# Substitutions in a nanobody against a glutaredoxin family protein

The starting design was a 122-residue nanobody (VHH), modelled against a mostly helical face of a glutaredoxin family protein from Bacilli.

Target sequence: MKVLFYTKDHCSLCDDAMAFLYMLERDFHFDIEERDIYTNDTWLAEYQLRIPVVEVNGEQLDCEGMSYEALADLLKRAAHE

Starting nanobody: EVQVVESGGGLVQPGGSLRLSCAASGFPSGTKIIPIGWYRQAPGNQHERVAIILLGDHTEYPDSVKGRFTISRDNAKNTGYLQMNSLKSEDTAVYYCATVISYPDGPYGAYWGQGTQVTVSS

A model of the two together, with the target as the first chain:
């Protein structure tokens, strides 16, 4: 499964979310596509107040809901599709 | 070469305590250890996360260990700790430490130890 990760440099919350993804690779098989929002005007407009954002199969988890358990639940749902 | 080594496992009676250590070494200069996480696996089960500590020192625990386990870290030593109190037979498992490293100019790296056995038995 592909995981889209909207992020930026110098973002401690983004570093935490990426670390969650790396730890979850032990339990789930996925590929991470990083999207630096400062390299794309559309991503910057959409995500600058919401990063980190993880998207799998069109479902998003943003900074308001980001936790290891929330991300694990997202991946578990995606793996059962 | 980056290495992660767990220690402190062993046999303990129910109600007892153990302190696990996770020593990380071999990092290039300027790397930052982002989170330290502890996982466990009993035979026939999937890995269960039992503690994680984030860059801002925020911690997360599942309900099964909340109030009994405490994660901490010493960034100067690149070492994480898991204090396990009020141990139960259900806590018997191999415990794994995981860490993620942020490189100054590059990607993240994830590293896992080989595990340390914790056995809770009368």
């Amino acid at each position: 499964m592909k995981v889209l990760f909207y992020t930026k440099d110098h973002c401690s919350l983004c570093d935490d979310a990426m670390a969650f993804l790396y730890m979850l690779e032990r339990d789930f098989h996925f590929d991470i596509e990083e999207r630096d929002i400062y390299t794309n005007d559309t991503w910057l407009a959409e995500y600058q107040l919401r990063i980190p954002v993880v998207e799998v199969n069109g479902e998003q988890l943003d900074c308001e809901g980001m936790s290891y358990e929330a991300l694990a639940d997202l991946l578990k749902r995606a793996a059962h599709e | 070469e980056v290495q992660v080594v767990e220690s402190g496992g062993g046999l303990v009676q129910p109600g007892g305590s153990l302190r696990l250590s996770c020593a990380a070494s071999g990092f290039p200069s300027g790397t930052k250890i982002i989170p330290i996480g502890w996982y466990r696996q009993a035979p026939g089960n999937q890995h269960e996360r039992v503690a994680i500590i984030l860059l801002g020192d925020h911690t997360e625990y599942p309900d099964s260990v909340k109030g009994r386990f405490t994660i901490s870290r010493d960034n100067a030593k690149n070492t994480g700790y898991l204090q396990m109190n009020s141990l139960k037979s259900e806590d018997t498992a191999v415990y794994y430490c995981a860490t993620v490293i942020s490189y100054p100019d590059g990607p993240y790296g994830a590293y896992w130890g080989q595990g340390t056995q914790v056995t809770v038995s009368s």

Residues are numbered sequentially along each chain, not by an antibody scheme. All structures and outcomes here were computed, and none was measured.

The nanobody's I34 and P35 (CDR1), I52 and L54 (CDR2) and V100 (CDR3) covered a nonpolar patch formed by target A19, F20 and M23. On one side, CDR3 residues Y108 and A110 lay against target Y22, with Y108 also reaching D15. On another, framework Y39 and R49 and CDR2 residue E60 met the target's S67 to E69 segment. Framework H47 and W112 rested on target R26. Each design was made from the best one so far, called the baseline, and compared with it.

## Y108W

In CDR3, Y108 hydrogen-bonded to target D15 and lay against D15, M18 and Y22. With tryptophan in its place, the design scored below the baseline. The model could not place this variant reliably, so its contacts were unknown. The larger ring may have fitted poorly in the space tyrosine occupied.

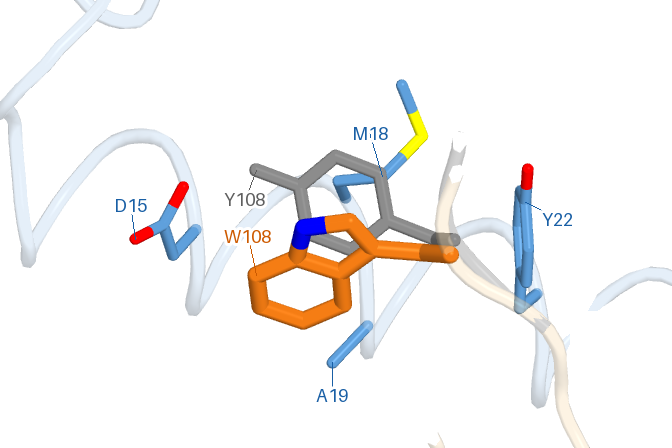
Y108W beside target D15, M18, A19 and Y22, with the old side chain in gray, the new one in orange and target residues in blue. The close-ups each come from a single predicted structure, whose polar contacts are dashed; some don't hold up in repeat predictions, and the text doesn't count them.

## Y108H

The same tyrosine, spanning target D15, M18 and Y22, was changed to histidine. This design scored about level with the baseline, and Y108 stayed. Histidine only grazed Y22. Elsewhere, binder H47 gained a hydrogen bond and packing with target D27, while binder P35 lost touch with M23. Either the gain offset the losses or the tyrosine's contacts were not essential.

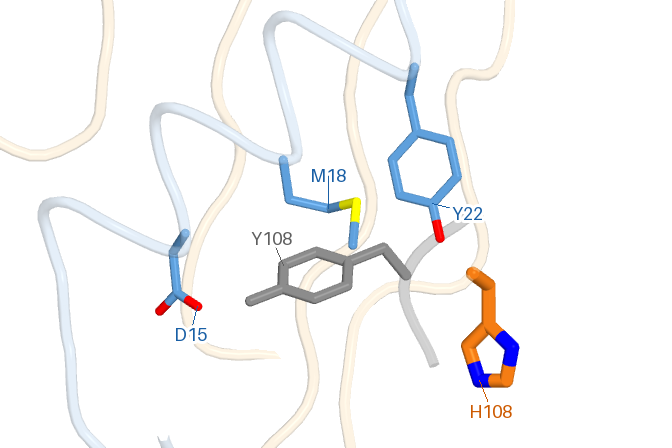
Y108H with target D15, M18 and Y22.

## L54Q

L54 in CDR2, which rested against target D16 and F20, became glutamine. The result scored below the baseline and had no dependable binding orientation. A polar amide was probably a poorer partner than leucine for the F20 ring, since covering an amide costs it hydrogen bonds to water.

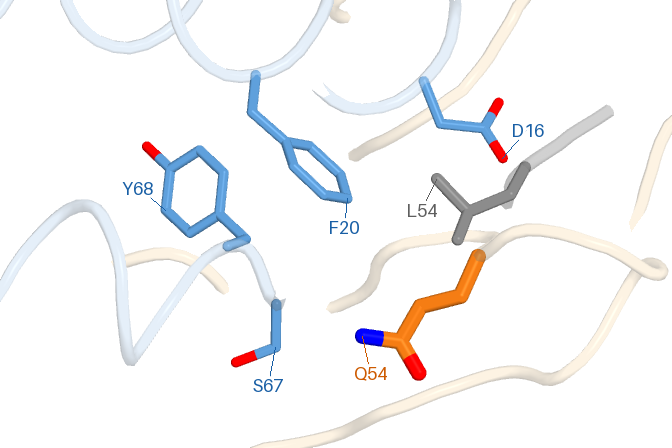
L54Q laid onto the earlier design's pose, with target D16, F20, S67 and Y68.

## S102K

Lysine replaced S102, a CDR3 residue with no steady contact to the target. The design scored above the baseline and took its place. K102 lay against target D15 and formed a salt bridge with it. The longer, positively charged side chain apparently reached a carboxylate that serine could not, adding an interaction at the edge of the nonpolar patch.

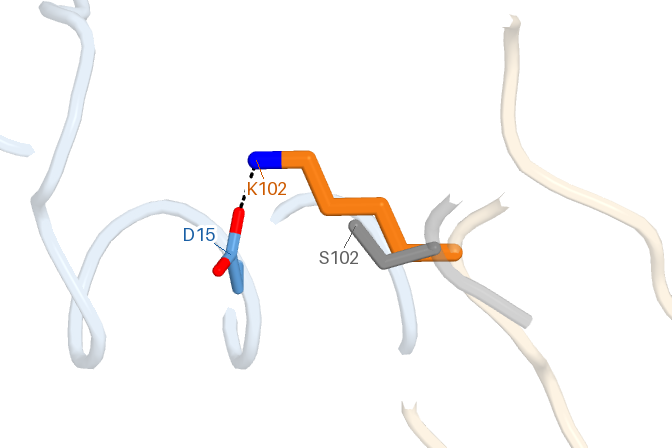
S102K with target D15.

## L54K/E60Y/V100L

Three substitutions were made together on the S102K baseline. Binder L54 had touched target D16 and F20, and V100 had touched A19, Y22 and M23. Binder E60 had lain against target S67 and Y68 and hydrogen-bonded to the backbone of Y68 and E69.

The combination scored far below the baseline, and no trustworthy complex emerged. A charge beside F20, the loss of the glutamate's backbone bonds and crowding at position 100 were all plausible causes, but their effects could not be separated.

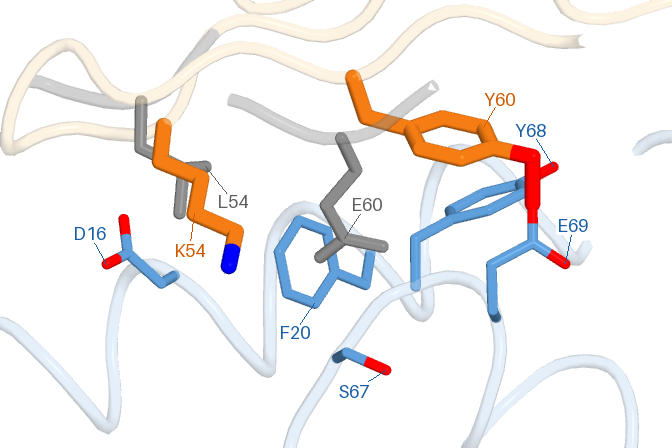
E60Y and L54K with target D16, F20, S67, Y68 and E69.

## A110L

A110 in CDR3, whose only target contact was Y22, was enlarged to leucine. This design scored far below the baseline. Its placement on the target was uncertain, leaving no contacts to explain the drop. The loop, with the sequence it had at this point, may have accommodated the extra bulk poorly.

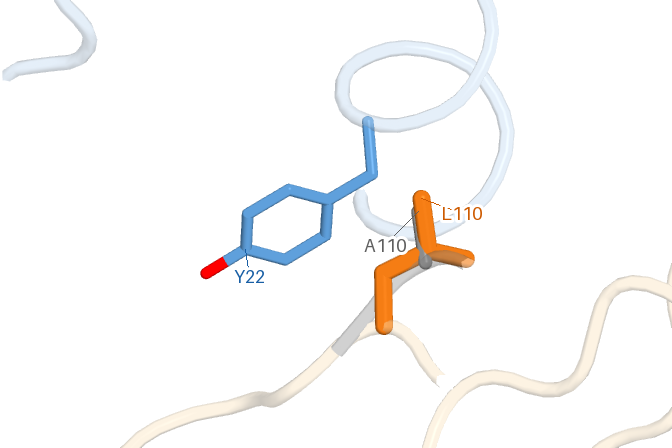
A110L with target Y22.

## I34Y

In the baseline, I34 of CDR1 sat against target D15, D16 and A19. Exchanging it for tyrosine gave a design that scored below the baseline. Y34 made only glancing contact with D16 and A19, and binder E60 lost its hydrogen bond to the backbone of target E69. The compact isoleucine seemed to fit this stretch of helix more closely than a long, flat ring.

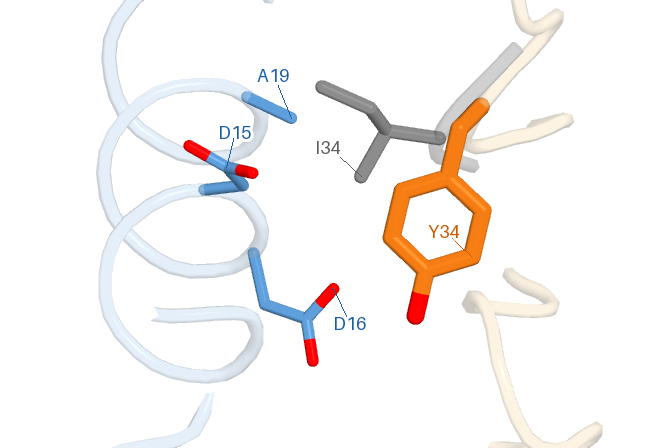
I34Y with target D15, D16 and A19.

## H58G/I101L/A110L

A110L, at the position touching target Y22, was combined with H58G in CDR2 and I101L in CDR3. Neither H58 nor I101 had a persistent target contact. Together they scored above the baseline, and all three were carried forward with S102K.

L110 lay against Y22, while G58 and L101 still made no steady contact. Binder H47 gained packing and a hydrogen bond with target D27, and binder Y39 lost its packing against target Y68. Since A110L alone had fared so badly, one or both companion substitutions probably altered the loops in a way that let leucine fit. The gain could not be assigned to any one of the three.

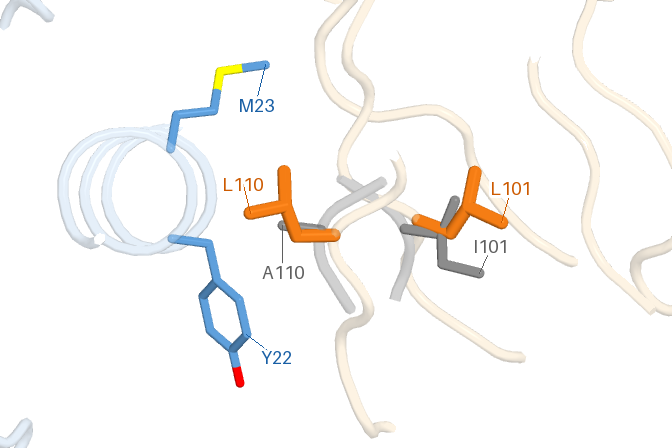
A110L and I101L with target Y22 and M23.

## P35L

P35 in CDR1, in contact with target A19 and M23, was replaced by leucine. The design scored above the baseline, and L35 was kept from then on. Leucine retained both contacts and added F20, while binder A98 came into contact with M23. A longer aliphatic side chain likely filled the space over the nonpolar patch more completely, although freeing the backbone from the proline ring may also have helped.

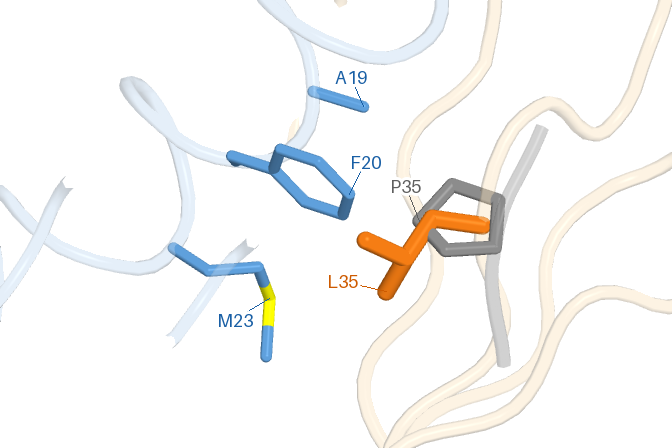
P35L with target A19, F20 and M23.

## L54V

Binder L54, still against target D16 and F20, was shortened to valine. The score was essentially unchanged, so the baseline kept leucine. Valine reached the same two residues. Taken with L54Q, this suggested that nonpolar character mattered more here than exact length.

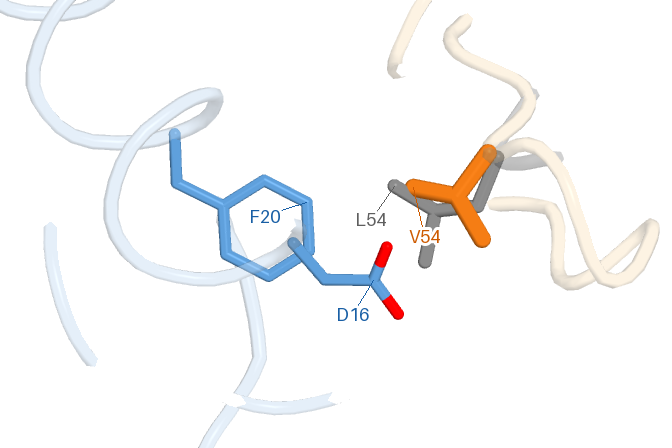
L54V with target D16 and F20.

## I52G

By this stage, I52 in CDR2 lay against two target aromatics, F20 and Y68. Glycine removed its side chain, and the design scored below the baseline. Position 52 no longer held any steady contact. Binder E60 also lost its packing with target S67 and its bond to the E69 backbone, and sat near the like charge of E69. The isoleucine thus appeared both to cover the rings and to help keep its neighbour in position.

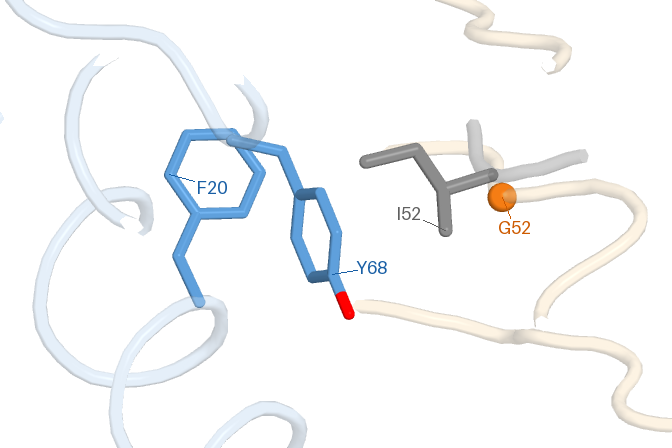
I52G with target F20 and Y68.

## L35W/Y108R/L110P

This design altered CDR1 and CDR3 at once. Binder L35 had covered target A19, F20 and M23, Y108 had bonded to D15 and touched M18 and Y22, and L110 had rested on Y22.

It scored far below the baseline, with no reliable docking arrangement. Tryptophan could have overfilled the central patch, arginine could have suited the M18 and Y22 surface poorly, and proline could have distorted CDR3. None was tested alone.

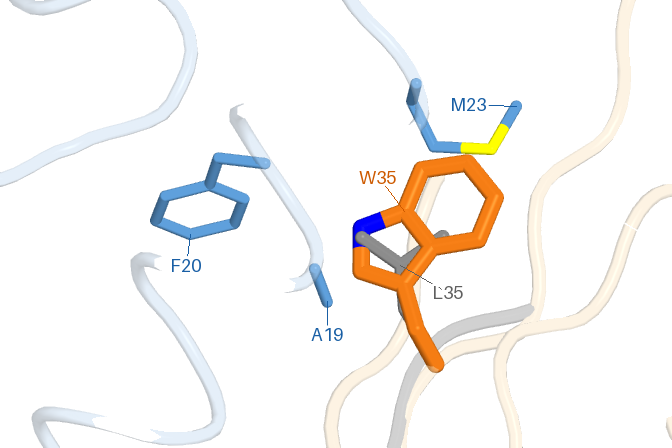
L35W with target A19, F20 and M23.

## Y108G

Glycine was substituted for binder Y108, which hydrogen-bonded to target D15 and lay along D15, M18 and Y22. The variant scored below the baseline. Only a faint contact with Y22 remained.

Histidine had given up the same contacts without penalty on an earlier baseline, so their loss did not fully explain the result. Glycine may have made CDR3 too flexible, whereas a ring of moderate size preserved its shape.

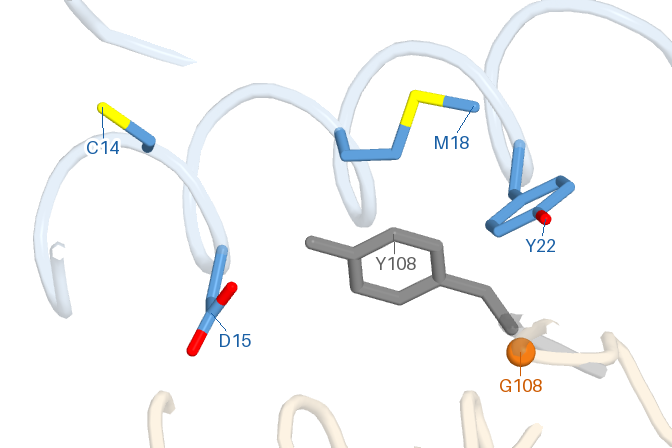
Y108G with target C14, D15, M18 and Y22.

## I34K/E60T/L110Y

One position changed in each CDR. Binder I34 had touched target D15 and A19, E60 had lain by S67 and bonded to the backbone of Y68 and E69, and L110 had touched Y22. The design scored below the baseline.

K34 formed a salt bridge with D15 but left A19. T60 hydrogen-bonded to E69 without keeping the backbone bonds. Y110 contacted Y22 and M23 and bonded to the Y22 backbone. Elsewhere, target M23 gained a backbone hydrogen bond from binder Y39 and a contact with I52 but lost V100, and binder K102 no longer packed against D15.

The new polar contacts apparently did not make up for what was displaced, and the two lysines may have competed for D15. No single substitution could be blamed.

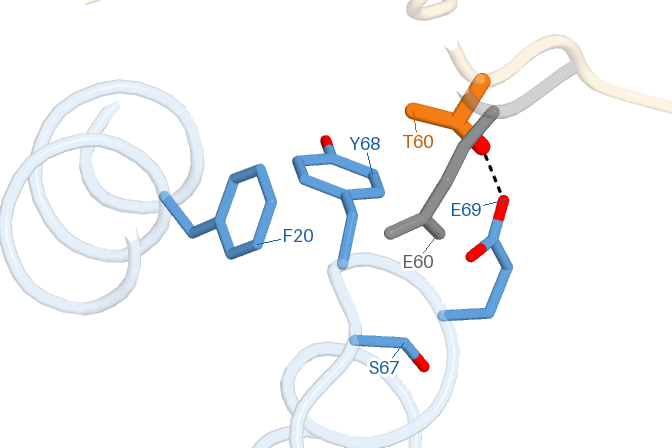
E60T with target F20, S67, Y68 and E69.

## I52L

Binder I52, against target F20 and Y68, was swapped for its isomer leucine. The design scored on a par with the baseline, which retained I52. Leucine touched both rings as well. Set beside I52G, this implied that the site needed aliphatic bulk but tolerated a change in branching.

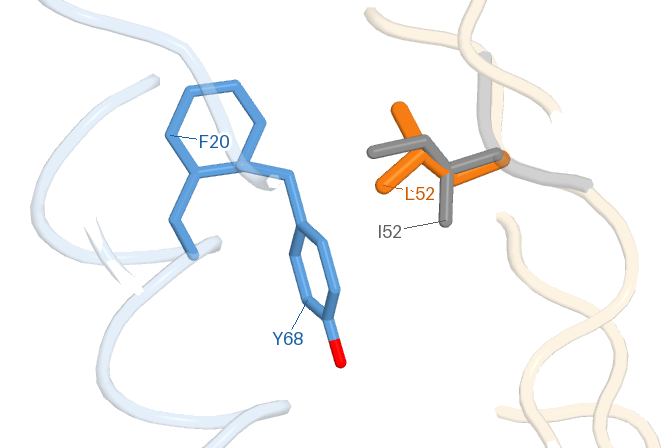
I52L with target F20 and Y68.

## E60I

Binder E60, which contacted target S67 and Y68 and bonded to the backbone of Y68 and E69, became isoleucine. This substitution scored below the baseline.

I60 lay against F20 and Y68, but its side chain could form no hydrogen bonds. Binder R49 lost its salt bridge with target E69, I52 lost F20 and V100 lost Y22, although Y39 gained a bond to the M23 backbone. A carboxylate is well suited to accepting hydrogen bonds from backbone amides exposed at the start of a helix. The glutamate probably anchored this edge in a way that nonpolar packing could not.

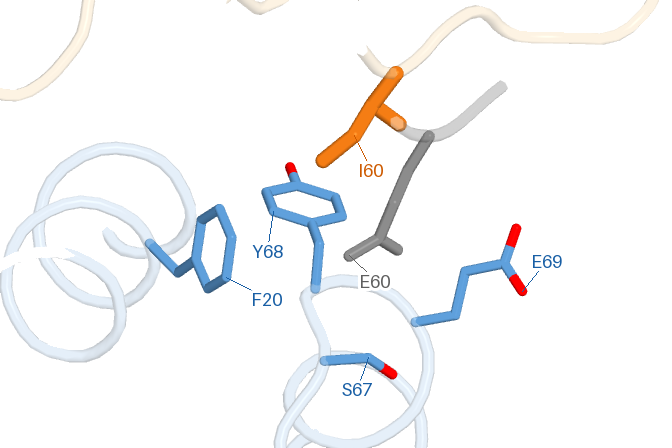
E60I with target F20, S67, Y68 and E69.

## L35E

Glutamate replaced binder L35 over target A19, F20 and M23. The design scored far below the baseline. E35 touched the same residues, and binder V100 lost contact with target Y22. The likely cost was burying a negative charge on a nonpolar surface with no partner to compensate, close to the acidic D16 of the target.

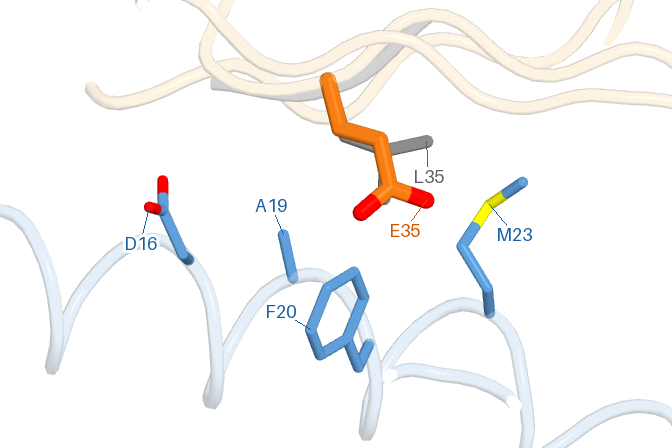
L35E with target D16, A19, F20 and M23.

## L35H

The same leucine, covering target A19, F20 and M23, was changed to histidine. This too scored far below the baseline. H35 kept those contacts, and binder V100 again lost target Y22. Because histidine is mostly uncharged, charge alone seemed insufficient to explain both results. Polarity, perhaps together with shape, was the more likely problem.

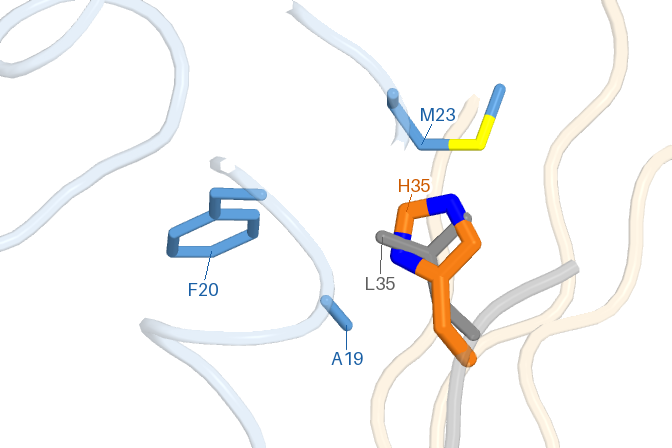
L35H with target A19, F20 and M23.

## P35L/H58G/I101L/S102K/A110L

The best design overall was the baseline established by P35L, which also carried S102K and H58G/I101L/A110L. It scored far above the starting design, and its interface was predicted with confidence.

Final nanobody: EVQVVESGGGLVQPGGSLRLSCAASGFPSGTKIILIGWYRQAPGNQHERVAIILLGDGTEYPDSVKGRFTISRDNAKNTGYLQMNSLKSEDTAVYYCATVLKYPDGPYGLYWGQGTQVTVSS

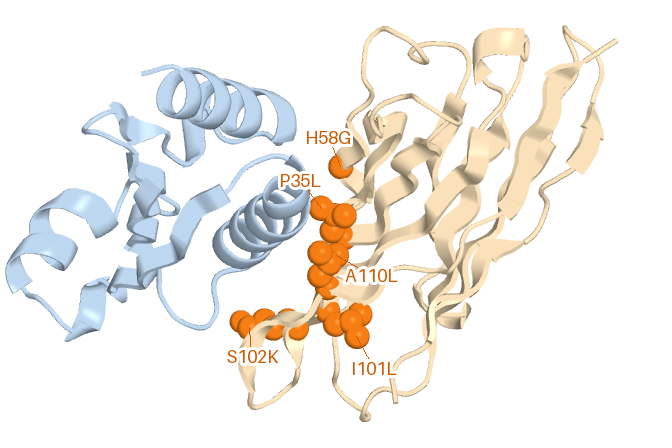
The whole final complex, with the target in pale blue, the binder in pale orange and the side chains that differ from the start as orange spheres.

## What this target wants from a binder

The predictions favored aliphatic side chains over the target's A19, F20 and M23 and the adjoining Y68. Leucine was the best residue tried at binder position 35, where glutamate and histidine touched the same target residues yet fared far worse. Position 52 accepted isoleucine or leucine, position 54 accepted leucine or valine, and position 34 did better with isoleucine than tyrosine. A98 and V100 completed this core, though neither was varied alone.

Around the core, the predictions favored well-placed polar groups: lysine at binder position 102 for target D15, and glutamate at 60 for the backbone of target Y68 and E69. Framework Y39, H47, R49 and W112 added contacts spanning target M23, R26, D27, Y68 and E69, but their importance was not tested. Beside target Y22, binder position 108 did about equally well with tyrosine or histidine, and leucine at 110 was favored only in the company of H58G and I101L.

The changes to avoid, by these predictions, were polar or charged residues at 35, glutamine at 54, glycine at 52 or 108, tyrosine at 34, tryptophan at 108, and trading the backbone hydrogen bonds of E60 for nonpolar contact.